User: The target is ribosome-binding factor A from Aeromonadales.

Target sequence: MPKSFGRNERVASAILREAADVLHHSVKDPRVKSATVTEVSVNSDLRDARIFVSFLTNDEQAVKEAMEGLNKAKGFIRSELASRLKLRYMPEIHFIFDSLLSESMKLDALIAKGLGPKE

Starting binder: HESEEEYRREIKEMILSIFRKAIRRGSSRRRLERLIRDFRRKVPWLEREFIEELYRLLREAHQ

Structure prediction before any mutation:
């Protein structure tokens, strides 16, 4: 295993694994269960963690409600992560909607259409 | 509707948008390389020059 990863990168990797599990097993809000954790970044001073999430839906209202559910559960999720990771100081967490999956789905749809209707 | 030229341009613009967004959030070189491979698989008509542009962006991001 290479030792080129910084401490913030190792913490980000650990958060990525554990957040996925927390969202699926520990949070009861079904809107949160639909979230996929796509990336985590932790700043160099280890005070802030950005947790990028995406959803399979393109529905803006459904995404808005899911993000509201995540933010409502933020404290619980942070506490669960802190417990699992055994960090002396758990970073503040910030949920960020990752539109990359949604844009990828739009690309797939455009590809499937082809040159557009050939009629 | 759209000409073939416009369709292909729209595809390439979407690819660039996705790729630049991945760069801005700090995706690793390996993840960016995987994205390029996925784009080539999904859109086999992409010109060599366009693929070289994606690699150029990757190099600039990880210089």
């Amino acid at each position: 295993m290479p030792k080129s990863f910084g401490r913030n990168e190792r913490v980000a990797s650990a958060i990525l694994r554990e957040a996925a599990d927390v969202l699926h097993h520990s949070v009861k809000d079904p809107r949160v269960k639909s979230a996929t954790v796509t990336e985590v970044s932790v700043n160099s001073d280890l005070r802030d963690a950005r947790i990028f999430v995406s959803f399979l839906t393109n529905d803006e209202q459904a995404v808005k409600e899911a993000m509201e559910g995540l933010n409502k559960a933020k404290g619980f999720i942070r506490s669960e992560l802190a417990s699992r990771l055994k960090l002396r100081y758990m970073p503040e967490i910030h949920f960020i909607f990752d539109s990359l999956l949604s844009e990828s789905m739009k690309l797939d749809a455009l590809i499937a259409k082809g040159l557009g209707p050939k009629e | 509707h759209e000409s073939e030229e416009e369709y292909r341009r729209e595809i390439k613009e979407m690819i660039l948008s996705i790729f630049r967004k991945a760069i801005r959030r700090g995706s690793s070189r390996r993840r960016l390389e995987r994205l390029i491979r996925d784009f080539r698989r999904k859109v086999p008509w992409l010109e060599r020059e366009f693929i070289e542009e994606l690699y150029r962006l990757l190099r600039e991001a990880h210089q």

Model: Every structure and binding outcome here is a computed prediction, not a measurement.

User: Binder S3, in a loop, only grazes target L115. Is the S3H variant predicted to bind more weakly or more strongly?

Model: Probably neither. H3 finds no lasting partner, suggesting this position contributes little.

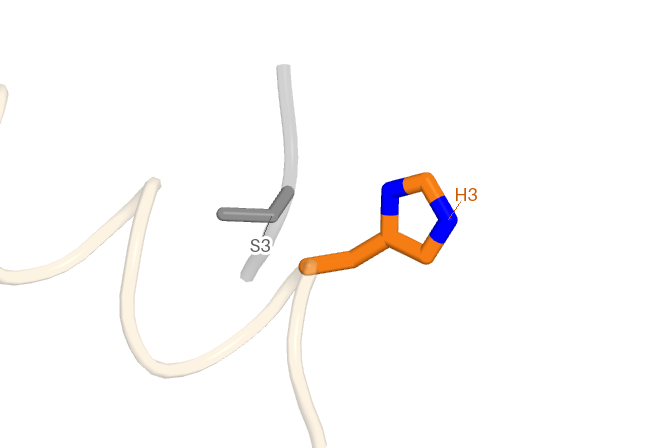
S3H, with the old side chain gray and the new one orange; target residues, blue in close-ups, are too distant to appear. In every panel, a dashed line is a polar contact in that particular model; the text goes by what most predictions agree on, which may be fewer bonds.

User: Binder R25, in helix 1, touches target F52 and forms salt bridges with E39 and D98. Is R25Y expected to be an affinity-raising swap?

Model: No, predicted affinity is about unchanged. Y25 just brushes F52, but binder R31 picks up D98, perhaps compensating.

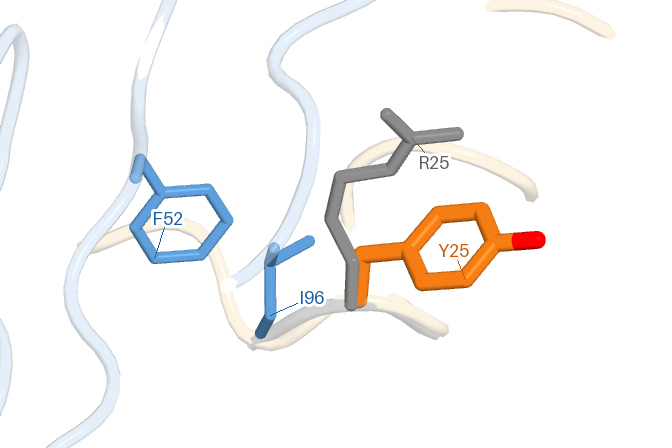
R25Y with target F52 and I96, the old binder overlaid on the new pose.

User: Binder R31, in helix 2, pairs with target E39, and the binder's loop residue V43 touches target I111. Would R31N with V43Y be a gain or a loss?

Model: A large predicted loss, with no reliable binding arrangement. Removing the charge pair or crowding I111 could be responsible; the swaps aren't tested separately.

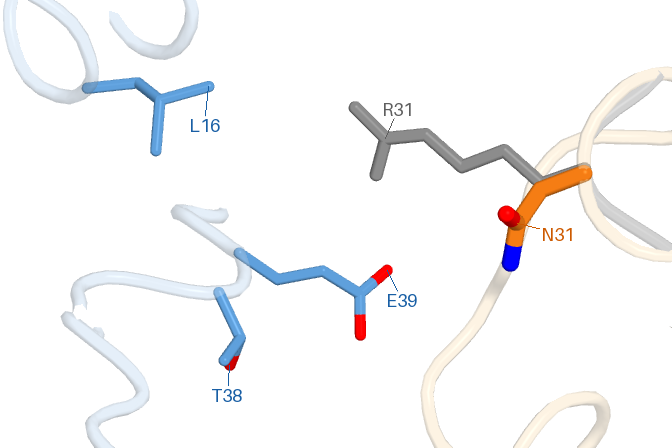
R31N with target L16, T38 and E39, the variant overlaid on the earlier pose.

User: Binder E4, in helix 1, rests against target L115. Would you expect E4K to loosen the hold?

Model: No, the modelled hold is much the same. K4 keeps no consistent contact, so touching L115 from here seems dispensable.

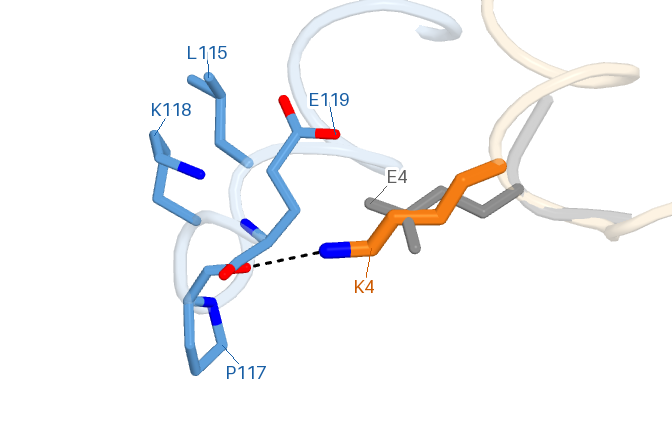
E4K beside target L115, P117, K118 and E119.

User: Binder E10, in helix 1, touches target L110, and R25 pairs with target E39 and D98. Is a variant with E10L and R25E predicted to bind more tightly?

Model: No, predicted binding is essentially unchanged. The binder shifts, L10 hardly reaches L110, and E25 meets I96 but sits near the like-charged D98. New salt bridges, from binder R31 to D98 and R34 to E39, may offset the losses.

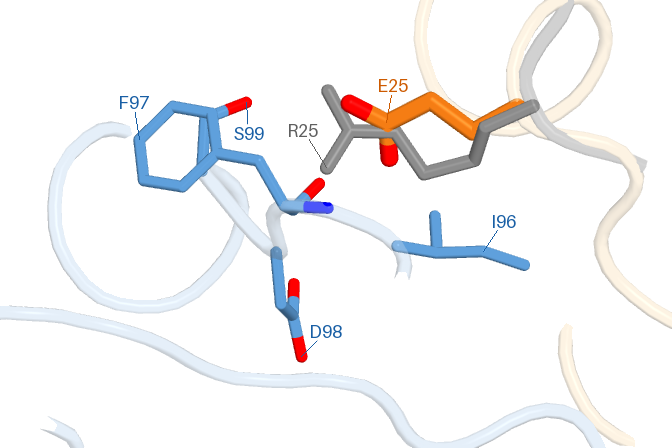
R25E with target I96, F97, D98 and S99, the old binder overlaid on the new pose.

User: Binder Y7, in helix 1, hydrogen-bonds to target L110's backbone and lies against L110, G114 and L115. What's the likely effect of Y7Q?

Model: Likely no real change. Q7 touches only G114, suggesting the ring's other contacts are expendable.

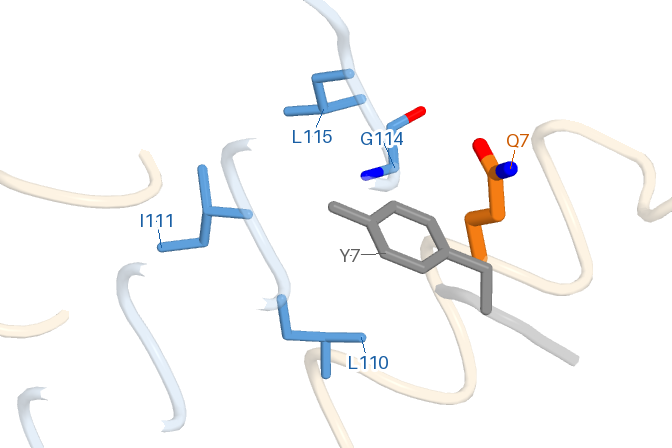
Y7Q among target L110, I111, G114 and L115.

User: Take R25E alone, replacing the arginine that touches target E39, F52 and D98. Is it expected to bind more weakly or more strongly than the starting binder?

Model: More strongly, by prediction, and this variant becomes the parent sequence for further swaps. The binder shifts, E25 rests against I96, and binder R31 pairs with D98. The close approach of like charges seen alongside E10L is absent, which may help, but the contacts don't fully explain the gain.

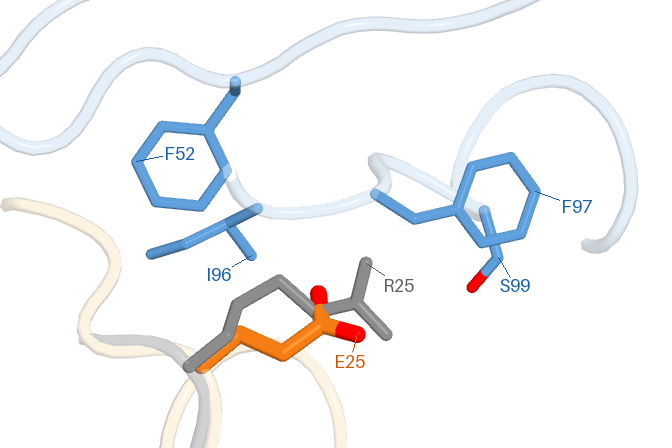
R25E with target F52, I96, F97 and S99, the old binder overlaid on the new pose.

User: Binder Y7 now hydrogen-bonds to target I111's backbone and touches I111, G114 and L115. Does Y7W raise predicted affinity?

Model: No, computed affinity stays about level. W7 bonds to L110's backbone and covers L110, I111 and G114, apparently an even trade.

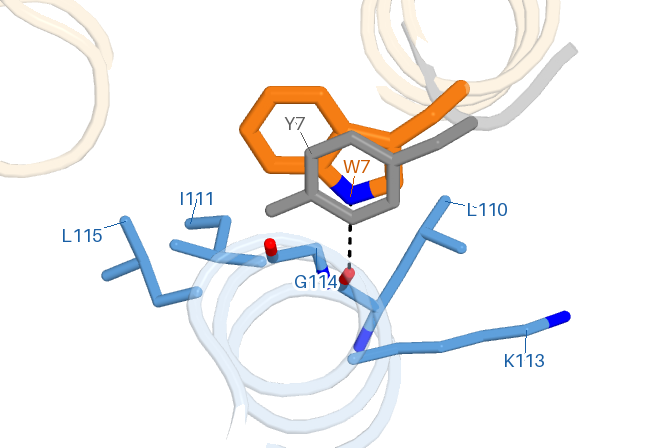
Y7W among target L110, I111, K113, G114 and L115.

User: Would Y7E, putting a charge where that ring meets target I111, G114 and L115, be a gain or a loss?

Model: Neither, by prediction. E7 has no stable contact, so the binder seems not to depend on this position.

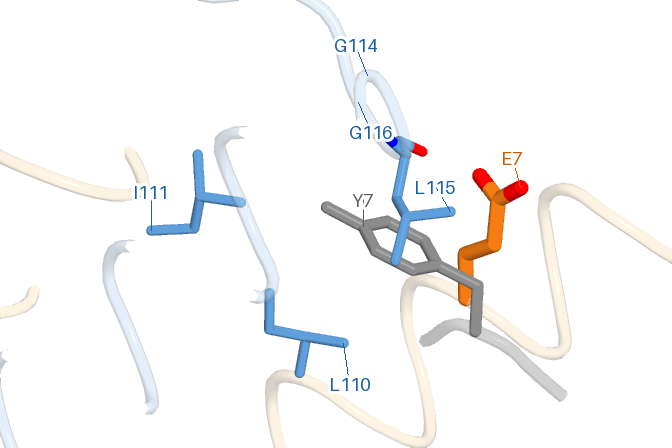
Y7E near target L110, I111, G114, L115 and G116.

User: Would you expect Y7I, which cannot make tyrosine's hydrogen bond to target I111, to loosen the hold?

Model: No, the predicted hold is similar. I7 touches only G114, again consistent with a tolerant position.

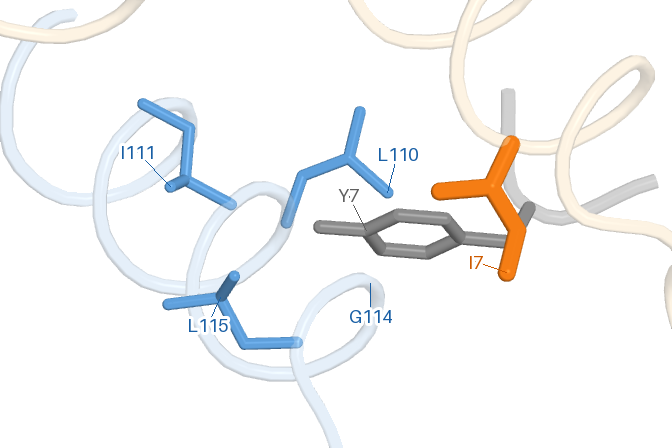
Y7I beside target L110, I111, G114 and L115.

User: Binder K21, in helix 1, hydrogen-bonds to target S99, and R34, in helix 2, pairs with target E39. Is K21E with R34L predicted to bind more tightly than the parent sequence?

Model: No, predicted binding is weaker. Neither new residue holds a contact. Losing positive charges facing an acidic surface plausibly hurts, though either swap could be the cause.

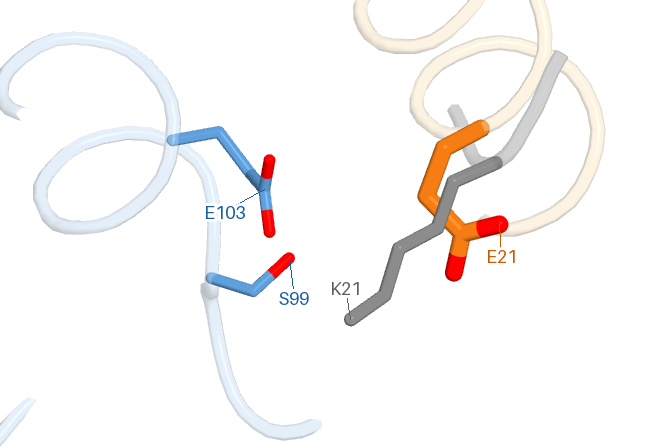
K21E with target S99 and E103.

User: Binder S27, in the loop between the helices, only skims target F52. What's the likely effect of S27R?

Model: A large gain in predicted binding, and this becomes the parent sequence. R27 forms salt bridges with E39 and D98 and lies against F52 and L100, while binder R30 reaches target F5. Arginine probably suits this site because its long stem covers nonpolar side chains while its charged tip reaches the acids.

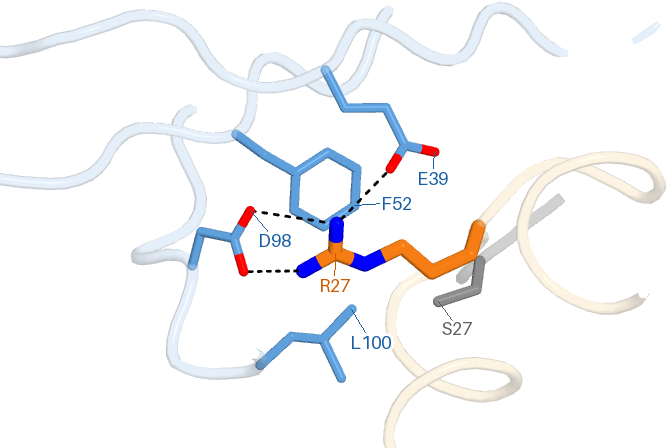
S27R among target E39, F52, D98 and L100.

User: Here binder Y7 touches target I111 and G114 and bonds to I111's backbone. Is Y7W expected to bind more weakly or more strongly on this background?

Model: Probably about equally. W7 again bonds to L110's backbone and adds contact with that residue, to no apparent benefit.

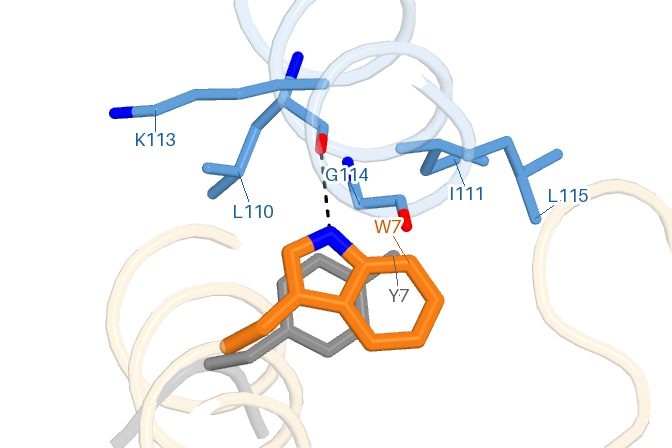
Y7W with target L110, I111, K113, G114 and L115.

User: Binder R27 bridges target E39 and D98, and F39, in the binder's helix 2, touches target L107. Does R27P with F39K improve computed affinity?

Model: No, it sharply reduces predicted affinity. P27 keeps only L100. K39 still touches L107, hydrogen-bonds to S104 and pairs with D108, but binder D38 also ends up near D108. Losing R27's bridges is a plausible cause, though F39K may contribute.

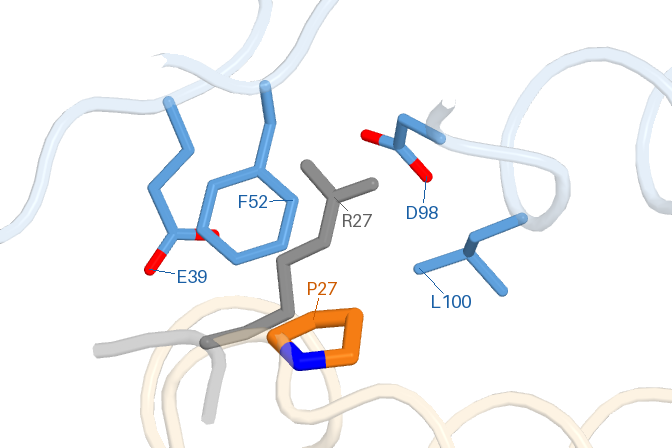
R27P beside target E39, F52, D98 and L100.

User: Neither binder A22, in helix 1, nor D38, in helix 2, has a lasting target contact. Would A22N with D38E be a gain or a loss?

Model: A predicted gain, and both swaps enter the parent sequence. N22 hydrogen-bonds to target E103, binder S28 bonds to target E39, and binder E38 stays unengaged. Asparagine's amide suits an acidic partner, but neither swap is tested alone, so the credit is uncertain.

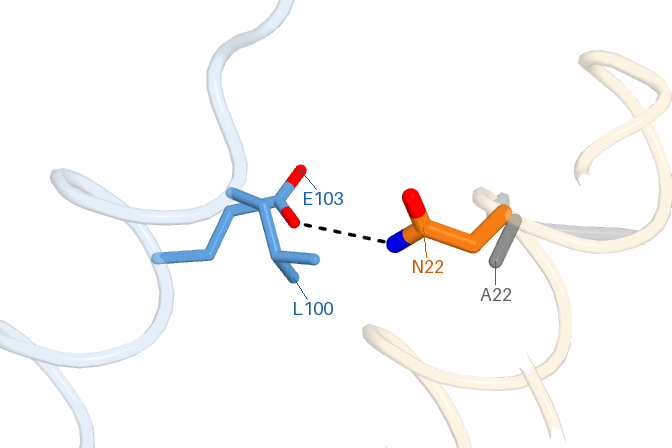
A22N with target L100 and E103.

User: Binder I11, in helix 1, nestles against target L107, L110 and I111, while R27 engages target E39, D98 and F52. Would you expect I11M with R27Q to loosen the hold?

Model: Yes, the predicted hold loosens greatly, and no dependable pose emerges. Glutamine lacks the charge for salt bridges, and methionine may fit the nonpolar patch less well; their effects can't be separated.

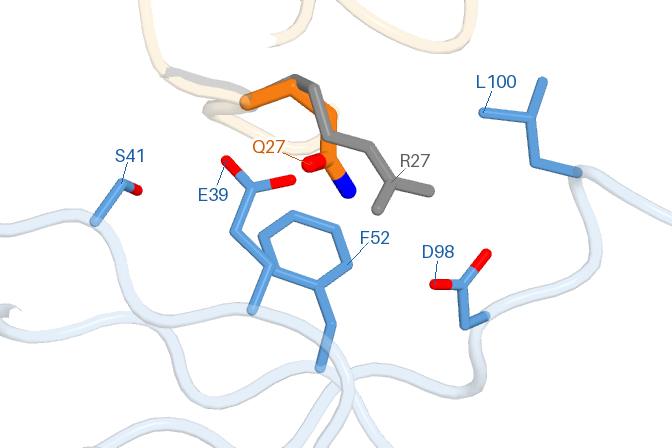
R27Q with target E39, S41, F52, D98 and L100, the variant overlaid on the earlier pose.

User: R27A alone trims the side chain that meets target E39, D98 and F52. Is this variant predicted to bind more tightly than the parent sequence?

Model: No, modelled binding is far weaker. A27 scarcely reaches F52, and binder S28 loses its backbone bond to E39. Binder R31 takes over E39, D98 and F52 without rescuing the result, suggesting that the arginine's placement matters as well as its charge.

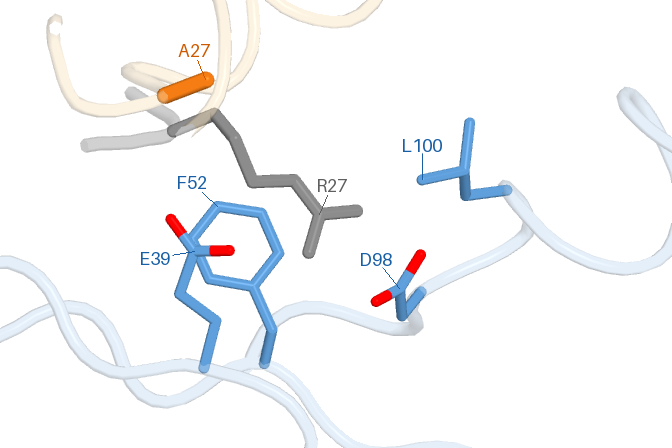
R27A near target E39, F52, D98 and L100.

User: Which design comes out best overall?

Model: The one carrying A22N, R25E, S27R and D38E, predicted to bind far better than the start.

Final binder: HESEEEYRREIKEMILSIFRKNIREGRSRRRLERLIREFRRKVPWLEREFIEELYRLLREAHQ

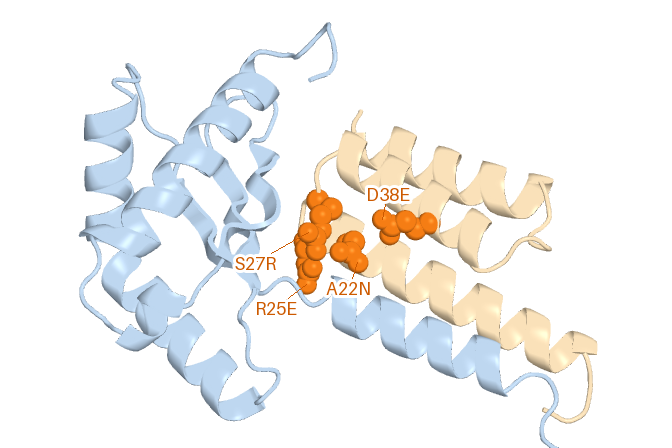
The final complex, with the target pale blue, the binder pale orange and the changed side chains as orange spheres.

User: What does this target want from a binder?

Model: Above all, the predictions favor arginine at binder position 27, reaching target E39 and D98 across F52. Nearby, they favor glutamate at 25, against target F52 and I96, with binder S28 hydrogen-bonding to E39 and R30 pairing with target E9. Hydrogen-bond donors at binder 21 and 22 suit target S99 and E103, though that evidence comes from paired swaps.

The modelled interface also rests on nonpolar binder residues I11, M14, I15, F39 and V43 covering target L107, L110 and I111, with binder K42 pairing with D108. None of these is tested alone. Binder positions 3, 4 and 7 appear tolerant and offer little gain.

The predictions argue most clearly against losing R27. They also disfavor the pairs K21E with R34L and R31N with V43Y, both of which strip positive charge from the face meeting the target's acidic residues.